Designing a minibinder against a bacterial ABC transporter ATPase

A surface that mixes nonpolar side chains with charges and exposed backbone poses a chemical problem: burying the oily groups is rewarding, but each polar group stripped of water needs a new partner. The site considered here, on a bacterial ABC transporter ATPase (possibly a single domain of it), spreads such a mixture over helices, strands and loops.

Target sequence: MNIDYQEHLPADFNNDSRVWIYQCNRLFTIHEALQIEDILKTFVASWHSHGTPVTGYANLFFGQFIVLIADETRSGVSGCSTDSSVRMIKDIEQMFNVLLFDRLLLGFLVKERVQMVPMAQLKYAIENNFIEPSALYFNNTVLTLEQLRGKWLMPLKESWVAKDHRFSSLFEKSEVN

Starting binder, 64 residues: MMTEEQIEYLKRLTDGGYDLRYETSTEARKFIEKVRENVGDKELGKKEFEKLFKKLLKERLESR

Structure prediction before any mutation:
């Protein structure tokens, strides 16, 4: 199993390229993943901003995360290009009966599987050792290709979650010097 | 060309712990195309297809 997602990212895009991550609430089947690959390939081939082709990349990672990347140094990304990408994501939601905009689900890599934990359940999950503070967490708040390379799949205790006022005490109690 | 039965077998294999989805959908397509090329025009039965698929999957996982 290869978890080094960086090898599948576009090597020749600028590091400040914009990134969007759409986390699915369930694992796609392999058949669904192949259909999504066709949809993403078609979208990138036709992706335009005010009549100018966008230098774009799109792929489905871990069978559950749609990742879009636009290199703005070659073309501007506009509200129109963002509108078309959001429409494509909404079409995927309807086609497969999934949720791709739910920000209240936290994704973890546990025993080579993506596991979703509702944010409302995170405190319980940590207190009862269902999620370790060192668990690998999918930090979907990354905004640039540089951040995606270095800060997407990372230990939960090193992420924004450990600094959030709702959760920070959970990581202070579990730390031992 | 893969039959409907062969496609359904792939679906069951992913439920059985062969999870091609931990890479990208692009890599998943490349593997499925390799399976299709190895099947060719052959009229493989279920057991023959399963054996071919498992062999190709093992080779892919060992090469990565």
């Amino acid at each position: 199993m290869n978890i080094d997602y960086q090898e599948h990212l576009p090597a020749d895009f600028n590091n400040d390229s914009r990134v969007w991550i759409y986390q699915c609430n369930r694992l796609f089947t392999i058949h669904e993943a192949l259909q999504i690959e066709d949809i993403l390939k078609t979208f990138v081939a036709s992706w335009h901003s005010h009549g100018t082709p966008v230098t774009g990349y799109a792929n489905l990672f871990f069978g559950q995360f749609i990742v879009l990347i636009a290199d703005e140094t070659r073309s501007g990304v506009s509200g129109c290009s963002t509108d078309s990408s959001v429409r494509m994501i909404k079409d995927i939601e309807q086609m497969f009966n999934v949720l791709l905009f739910d920000r209240l689900l936290l994704g973890f890599l546990v025993k080579e599987r993506v596991q979703m934990v509702p944010m409302a359940q995170l405190k319980y999950a940590i207190e009862n050792n269902f999620i370790e503070p060192s668990a690998l967490y999918f930090n979907n708040t990354v905004l640039t290709l540089e951040q995606l390379r270095g800060k997407w799949l990372m230990p939960l205790k090193e992420s924004w979650v450990a600094k959030d006022h709702r959760f920070s005490s959970l990581f202070e109690k579990s730390e031992v010097n | 060309m893969m039959t409907e039965e062969q496609i359904e077998y792939l679906k069951r294999l992913t439920d059985g712990g062969y999870d091609l989805r931990y890479e990208t959908s692009t890599e998943a397509r490349k593997f499925i195309e390799k399976v299709r090329e190895n099947v060719g025009d052959k009229e493989l039965g279920k057991k023959e297809f399963e054996k071919l698929f498992k062999k190709l999957l093992k080779e892919r996982l060992e090469s990565r």

All structures and outcomes below are computed predictions, and none has been tested by experiment. Substitutions are always in the binder, and each mutant is made from and compared with the reference, the best design up to that point.

1. S25A is predicted to stabilize the complex. In binder helix 2, Ser25 lies against target Ala33, Glu37 and Leu60. Alanine keeps this packing and the backbone hydrogen bonds to target Asn59 and Leu60, but gives up a side-chain bond to Asn59. Binder Thr24 also loses its bond to Asn59, while Thr26 gains one to target Glu37. The serine hydroxyl may not repay the cost of its burial. This mutant becomes the reference.

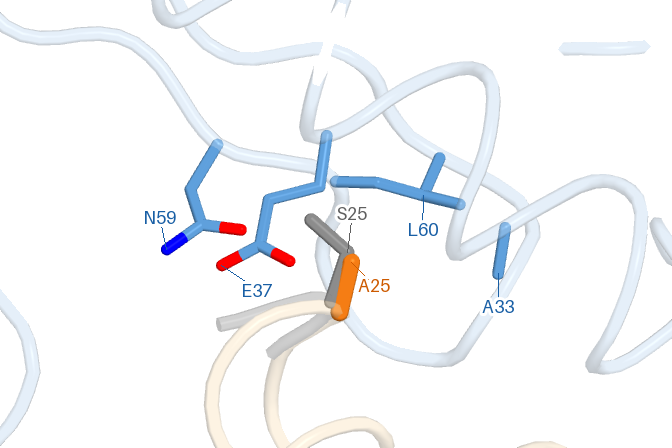
S25A, with the old side chain in gray, the new one in orange, and target Ala33, Glu37, Asn59 and Leu60 in blue. Here and below, any dashes link polar atoms that lie close in one sampled model; the text follows the consensus of the predictions, so the two can differ.

2. With L20I, E23K and R64I, predicted association is favored over the reference. All three lie in loops. Lys23 keeps glutamate's contact with target His8 and its backbone bond to Phe62, then reaches target Asn2, Ile3 and Asp4 and forms a salt bridge with Glu7. Ile20 gains contact with target Ile30, whereas Ile64 only grazes target Met1, where arginine packed. A positive charge plausibly suits the acidic patch, although its share is not isolated. All three are carried forward.

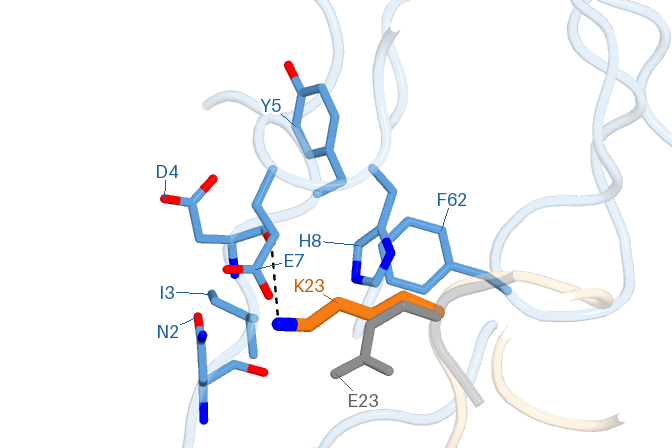
E23K beside target Asn2, Ile3, Asp4, Glu7, His8 and Phe62.

3. Modelled binding of the R21L, K23E mutant is severely impaired. In the binder loop, Leu21 loses arginine's packing against target Met1 and its salt bridge to Glu112. Glu23 retains only target His8 and Phe62, and the binder shifts position. Removing two positive charges that face carboxylates probably explains the loss. The reference stands.

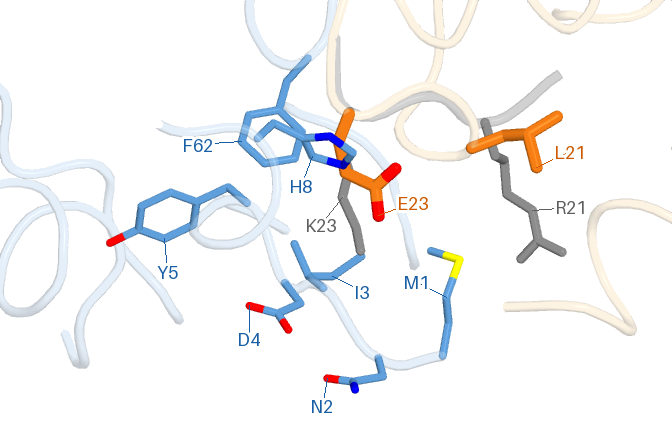
K23E and R21L with target Met1 through Tyr5, His8 and Phe62.

4. For K11L with Y22S, computed binding strength shrinks sharply. In helix 1, position 11 trades target His31 for Ile30. In the loop, serine loses the contacts that Tyr22 makes with target Ile30 and Gly63. The binder moves and its Arg21 salt bridge breaks, perhaps because the ring helps seat the loop, though either substitution could be responsible. Neither is kept.

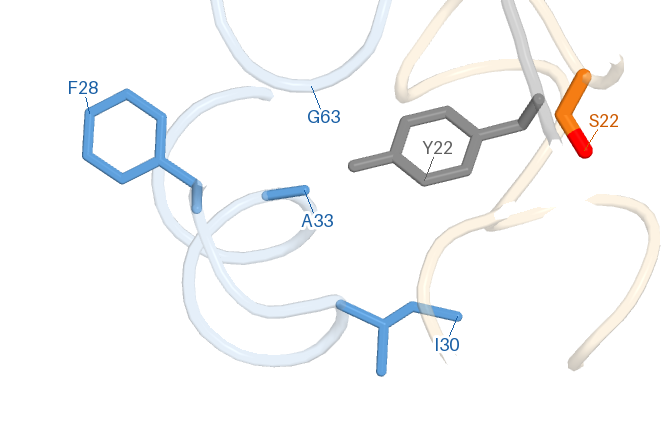
Y22S near target Phe28, Ile30, Ala33 and Gly63.

5. T14F and R21Y together are predicted to destabilize the complex greatly. Phe14 in helix 1 still meets target Ile30, and Tyr21 still meets target Met1, but the salt bridge to Glu112 is gone. Binder Asp15 and Ile20 also lose their hold on target Ile30, suggesting that the larger Phe14 crowds its neighbors. Both are discarded.

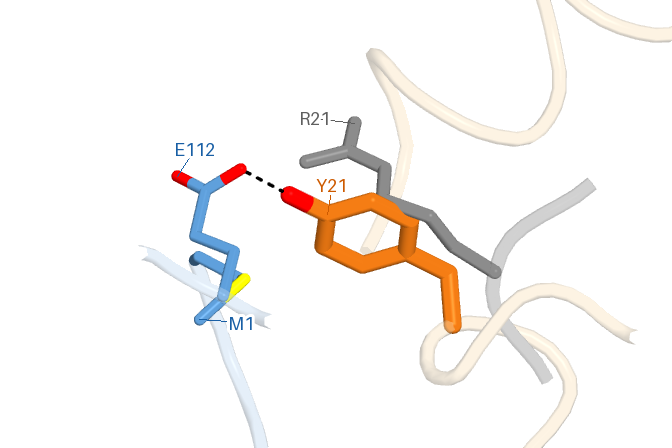
R21Y with target Met1 and Glu112.

6. For the binder carrying D15P and A28F, predicted association is strongly disfavored. Asp15 in helix 1 hydrogen-bonds to the backbone of target Ile30 and His31; proline loses these bonds and may distort the helix. Phe28 in binder helix 2 adds packing against target Ile30 and Leu34, yet the binder shifts and its Arg21 salt bridge disappears. The reference is retained.

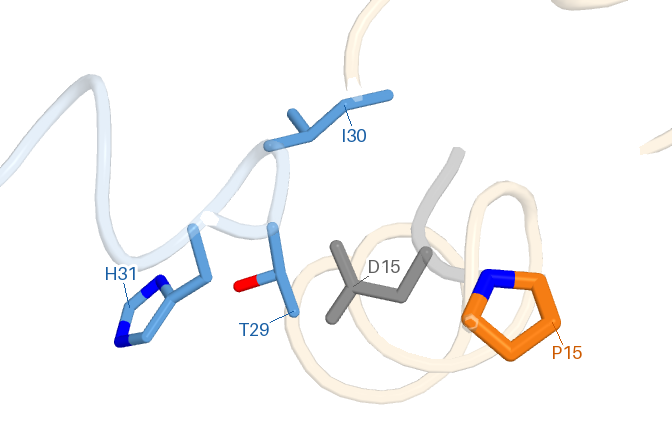
D15P beside target Thr29, Ile30 and His31.

7. Computed binding of the T14S, D19N mutant is impaired. Serine lacks threonine's methyl group and no longer rests on target Ile30. In the loop, neutral Asn19 gives up aspartate's salt bridge to target Arg113. Each conservative substitution thus removes an interaction, and either loss could matter. Neither is adopted.

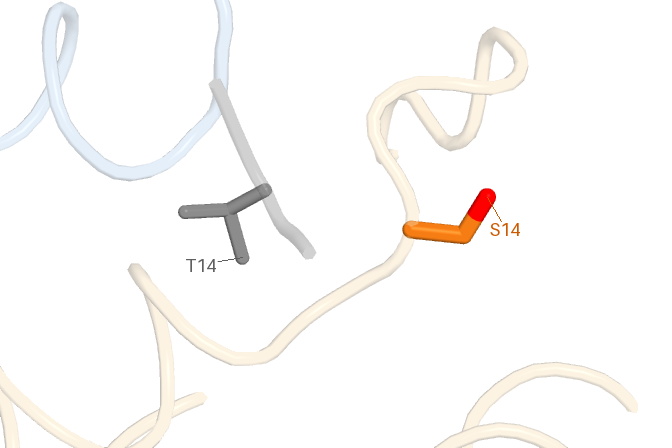
T14S, with the old binder laid onto the new pose and no target residue near enough to draw.

8. With K11G and I64F, the expected strength of binding falls. Glycine removes the contact between Lys11 and target His31, and may also loosen helix 1. At the binder's C terminus, phenylalanine merely brushes target Asn2, much as isoleucine does. This makes K11G the likelier cause, without proving it. The reference stands.

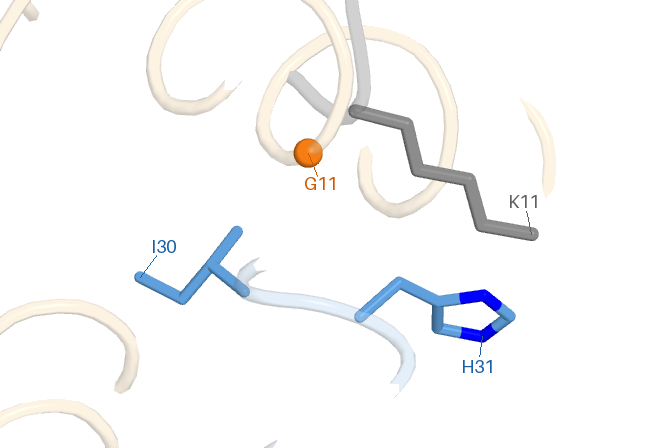
K11G near target Ile30 and His31.

9. I20L with K23E greatly destabilizes the modelled complex. Leu20 still touches target Ile30, but Glu23 keeps only the backbone bond to target Phe62, and the binder is displaced. Mutant 3 shares both K23E and a large loss, consistent with repulsion by target Asp4 and Glu7. Both substitutions are dropped.

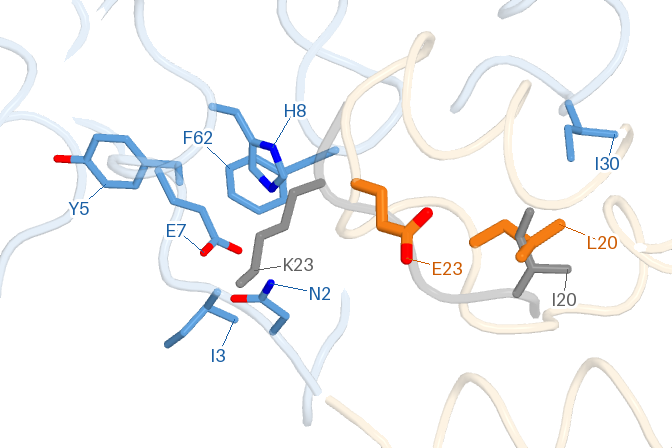
K23E and I20L with target Asn2, Ile3, Glu7, His8, Ile30 and Phe62.

10. For the binder carrying L13F and Y18F, predicted association is favored over the reference. Neither original residue has a lasting target contact. Now Phe13 in helix 1 meets target Ile30, while loop residue Phe18 settles among target Leu27, Ala33, Phe62 and Gly63 and bonds to the backbone of Phe28. Shedding the hydroxyl plausibly lets the ring enter this nonpolar patch. Binder Thr14 gains backbone bonds to target Ile30 and His31, as binder Asp15 and Ile20 release Ile30. The pair is carried forward and shares the credit.

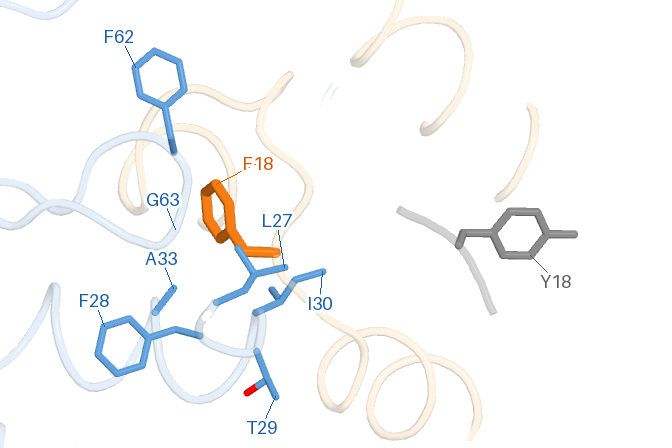
Y18F, with the old binder laid onto the new pose, among target Leu27, Phe28, Ile30, Ala33, Phe62 and Gly63.

11. Predicted binding of the F18Y, K23D, A25L mutant is severely impaired. No reliable arrangement of the complex emerges, so only the old contacts offer clues. The mutant returns a hydroxyl to the nonpolar patch, places a carboxylate near target Asp4, and enlarges a side chain fitted against target Ala33 and Leu60. Any of these could contribute, and none is kept.

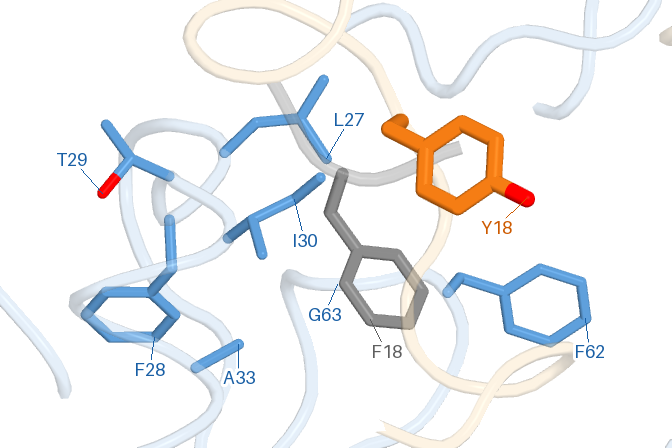
F18Y with target Leu27, Phe28, Ile30, Ala33, Phe62 and Gly63.

12. For R29K with I64R, computed binding strength shrinks. In helix 2, Lys29 preserves the salt bridges to target Glu37 and Asp38, but loses arginine's hydrogen bond to the backbone of target Leu34 and sits near the like charge of Lys41. Arg64 exchanges a backbone bond to target Asn2 for a salt bridge to Glu7. The guanidinium group at position 29 appears to supply more than charge. The reference is retained.

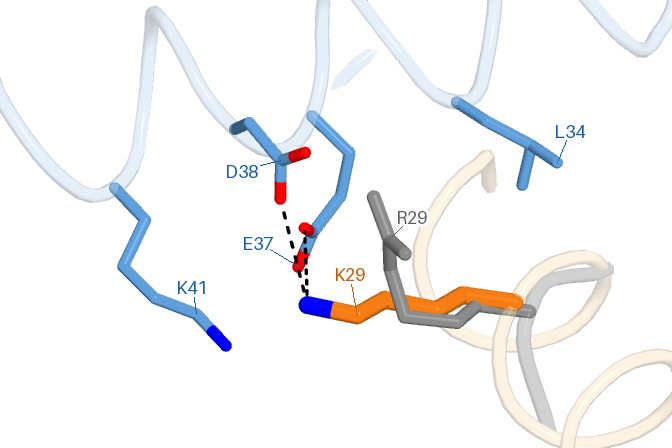
R29K beside target Leu34, Glu37, Asp38 and Lys41.

13. A25M and T26H are predicted to destabilize the complex greatly. Met25 packs against target Ile30, Ala33 and Leu34 but forfeits the backbone bonds to Asn59 and Leu60. His26 loses threonine's bonds to target Glu37 and Asn59, and binder Arg29 leaves target Leu34. Added bulk probably pries the start of helix 2 off the target strand. Both are rejected.

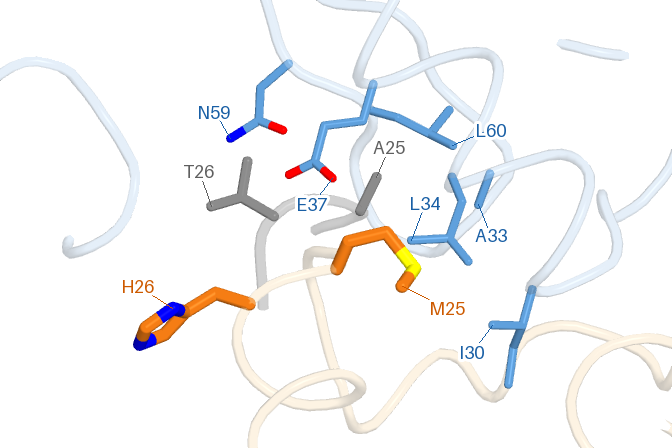
A25M and T26H with target Ile30, Ala33, Leu34, Glu37, Asn59 and Leu60.

14. With I20V, modelled association is disfavored relative to the reference. Ile20 by now lies against target Met1, Phe62 and Glu112. Valine, one carbon smaller, keeps the latter two but misses Met1. This single substitution suggests that the extra reach is useful, and isoleucine stays.

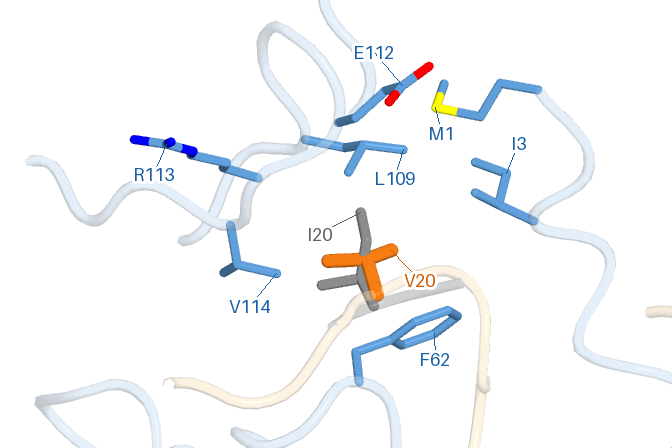
I20V among target Met1, Ile3, Phe62, Leu109 and Glu112.

15. Expected binding of the T14I, G16F, K23N mutant is severely impaired. Thr14 and loop residue Gly16 both bond to the backbone of target Ile30; their replacements lose steady contact, and binder Phe13 lets go too. Asn23 bonds to target His8 and Phe62 but leaves Ile3 and Asp4. Larger residues at 14 and 16 may prevent the backbones from approaching, although the effects cannot be separated. The reference stands.

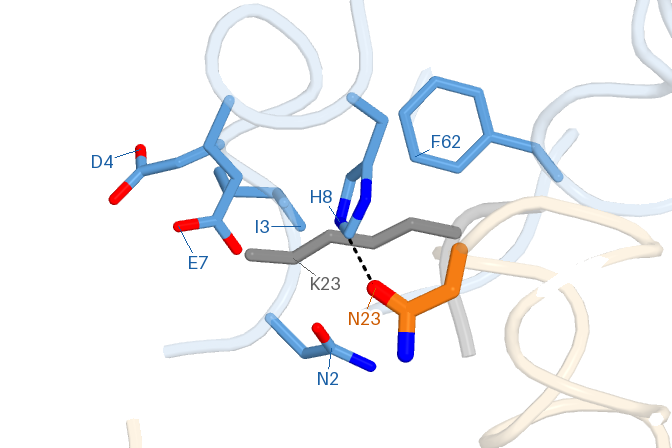
K23N beside target Ile3, Asp4, Glu7, His8 and Phe62.

16. For Y22F with K54N, the predicted strength of binding grows. Neither loop position 22 nor position 54 in helix 3 steadily touches the target in the reference or the mutant. Binder Ile64 gains contact with target His8, but the contacts do not clearly explain the result. Both are kept.

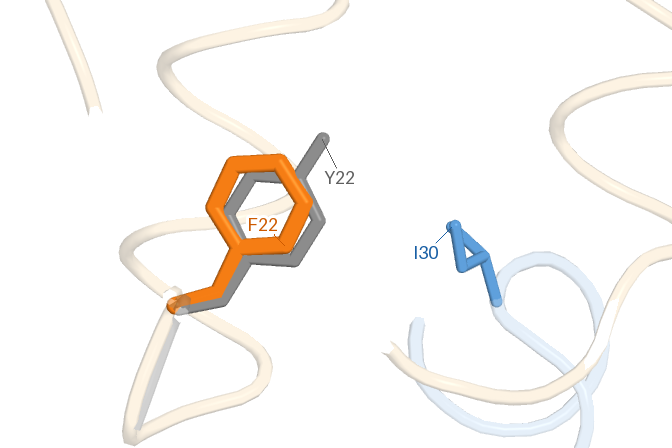
Y22F near target Ile30.

Mutant 16 is the best design overall and is predicted to bind far better than the start. It carries L13F, Y18F, L20I, Y22F, E23K, S25A, K54N and R64I.

Final sequence: MMTEEQIEYLKRFTDGGFDIRFKTATEARKFIEKVRENVGDKELGKKEFEKLFNKLLKERLESI

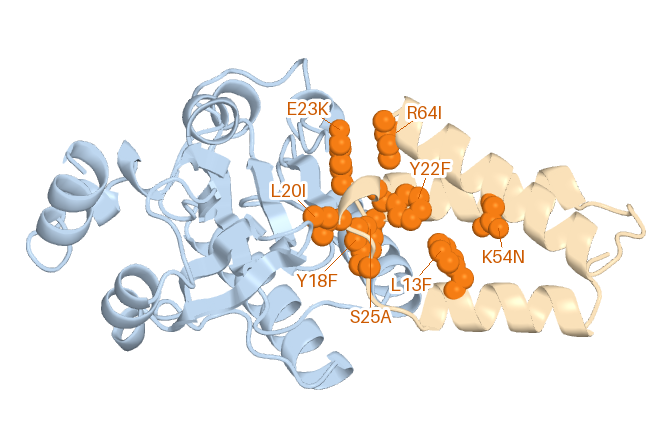
The final complex, with the target in pale blue, the binder in pale orange, and side chains that differ from the start as orange spheres.

The predictions favor a binder that combines backbone pairing with closely fitted nonpolar groups. Binder Thr14 and Gly16 pair with the backbone around target Ile30, while Phe13 covers its side chain and Phe18 and Ile20 pack against target Phe62. A small Ala25 and a hydrogen-bonding Thr26 hold helix 2 against target Asn59 and Leu60. Positive side chains are favored near the target's acids: arginine at 21, lysine at 23 near target Asp4, and arginine at 29 beside target Glu37 and Asp38. Although most of this evidence comes from combined substitutions, the predictions argue against an acid at 23, added bulk at 14, 16, 25 or 26, a hydroxyl on the ring at 18, a shorter side chain at 20 or 22, and glycine or proline within helix 1.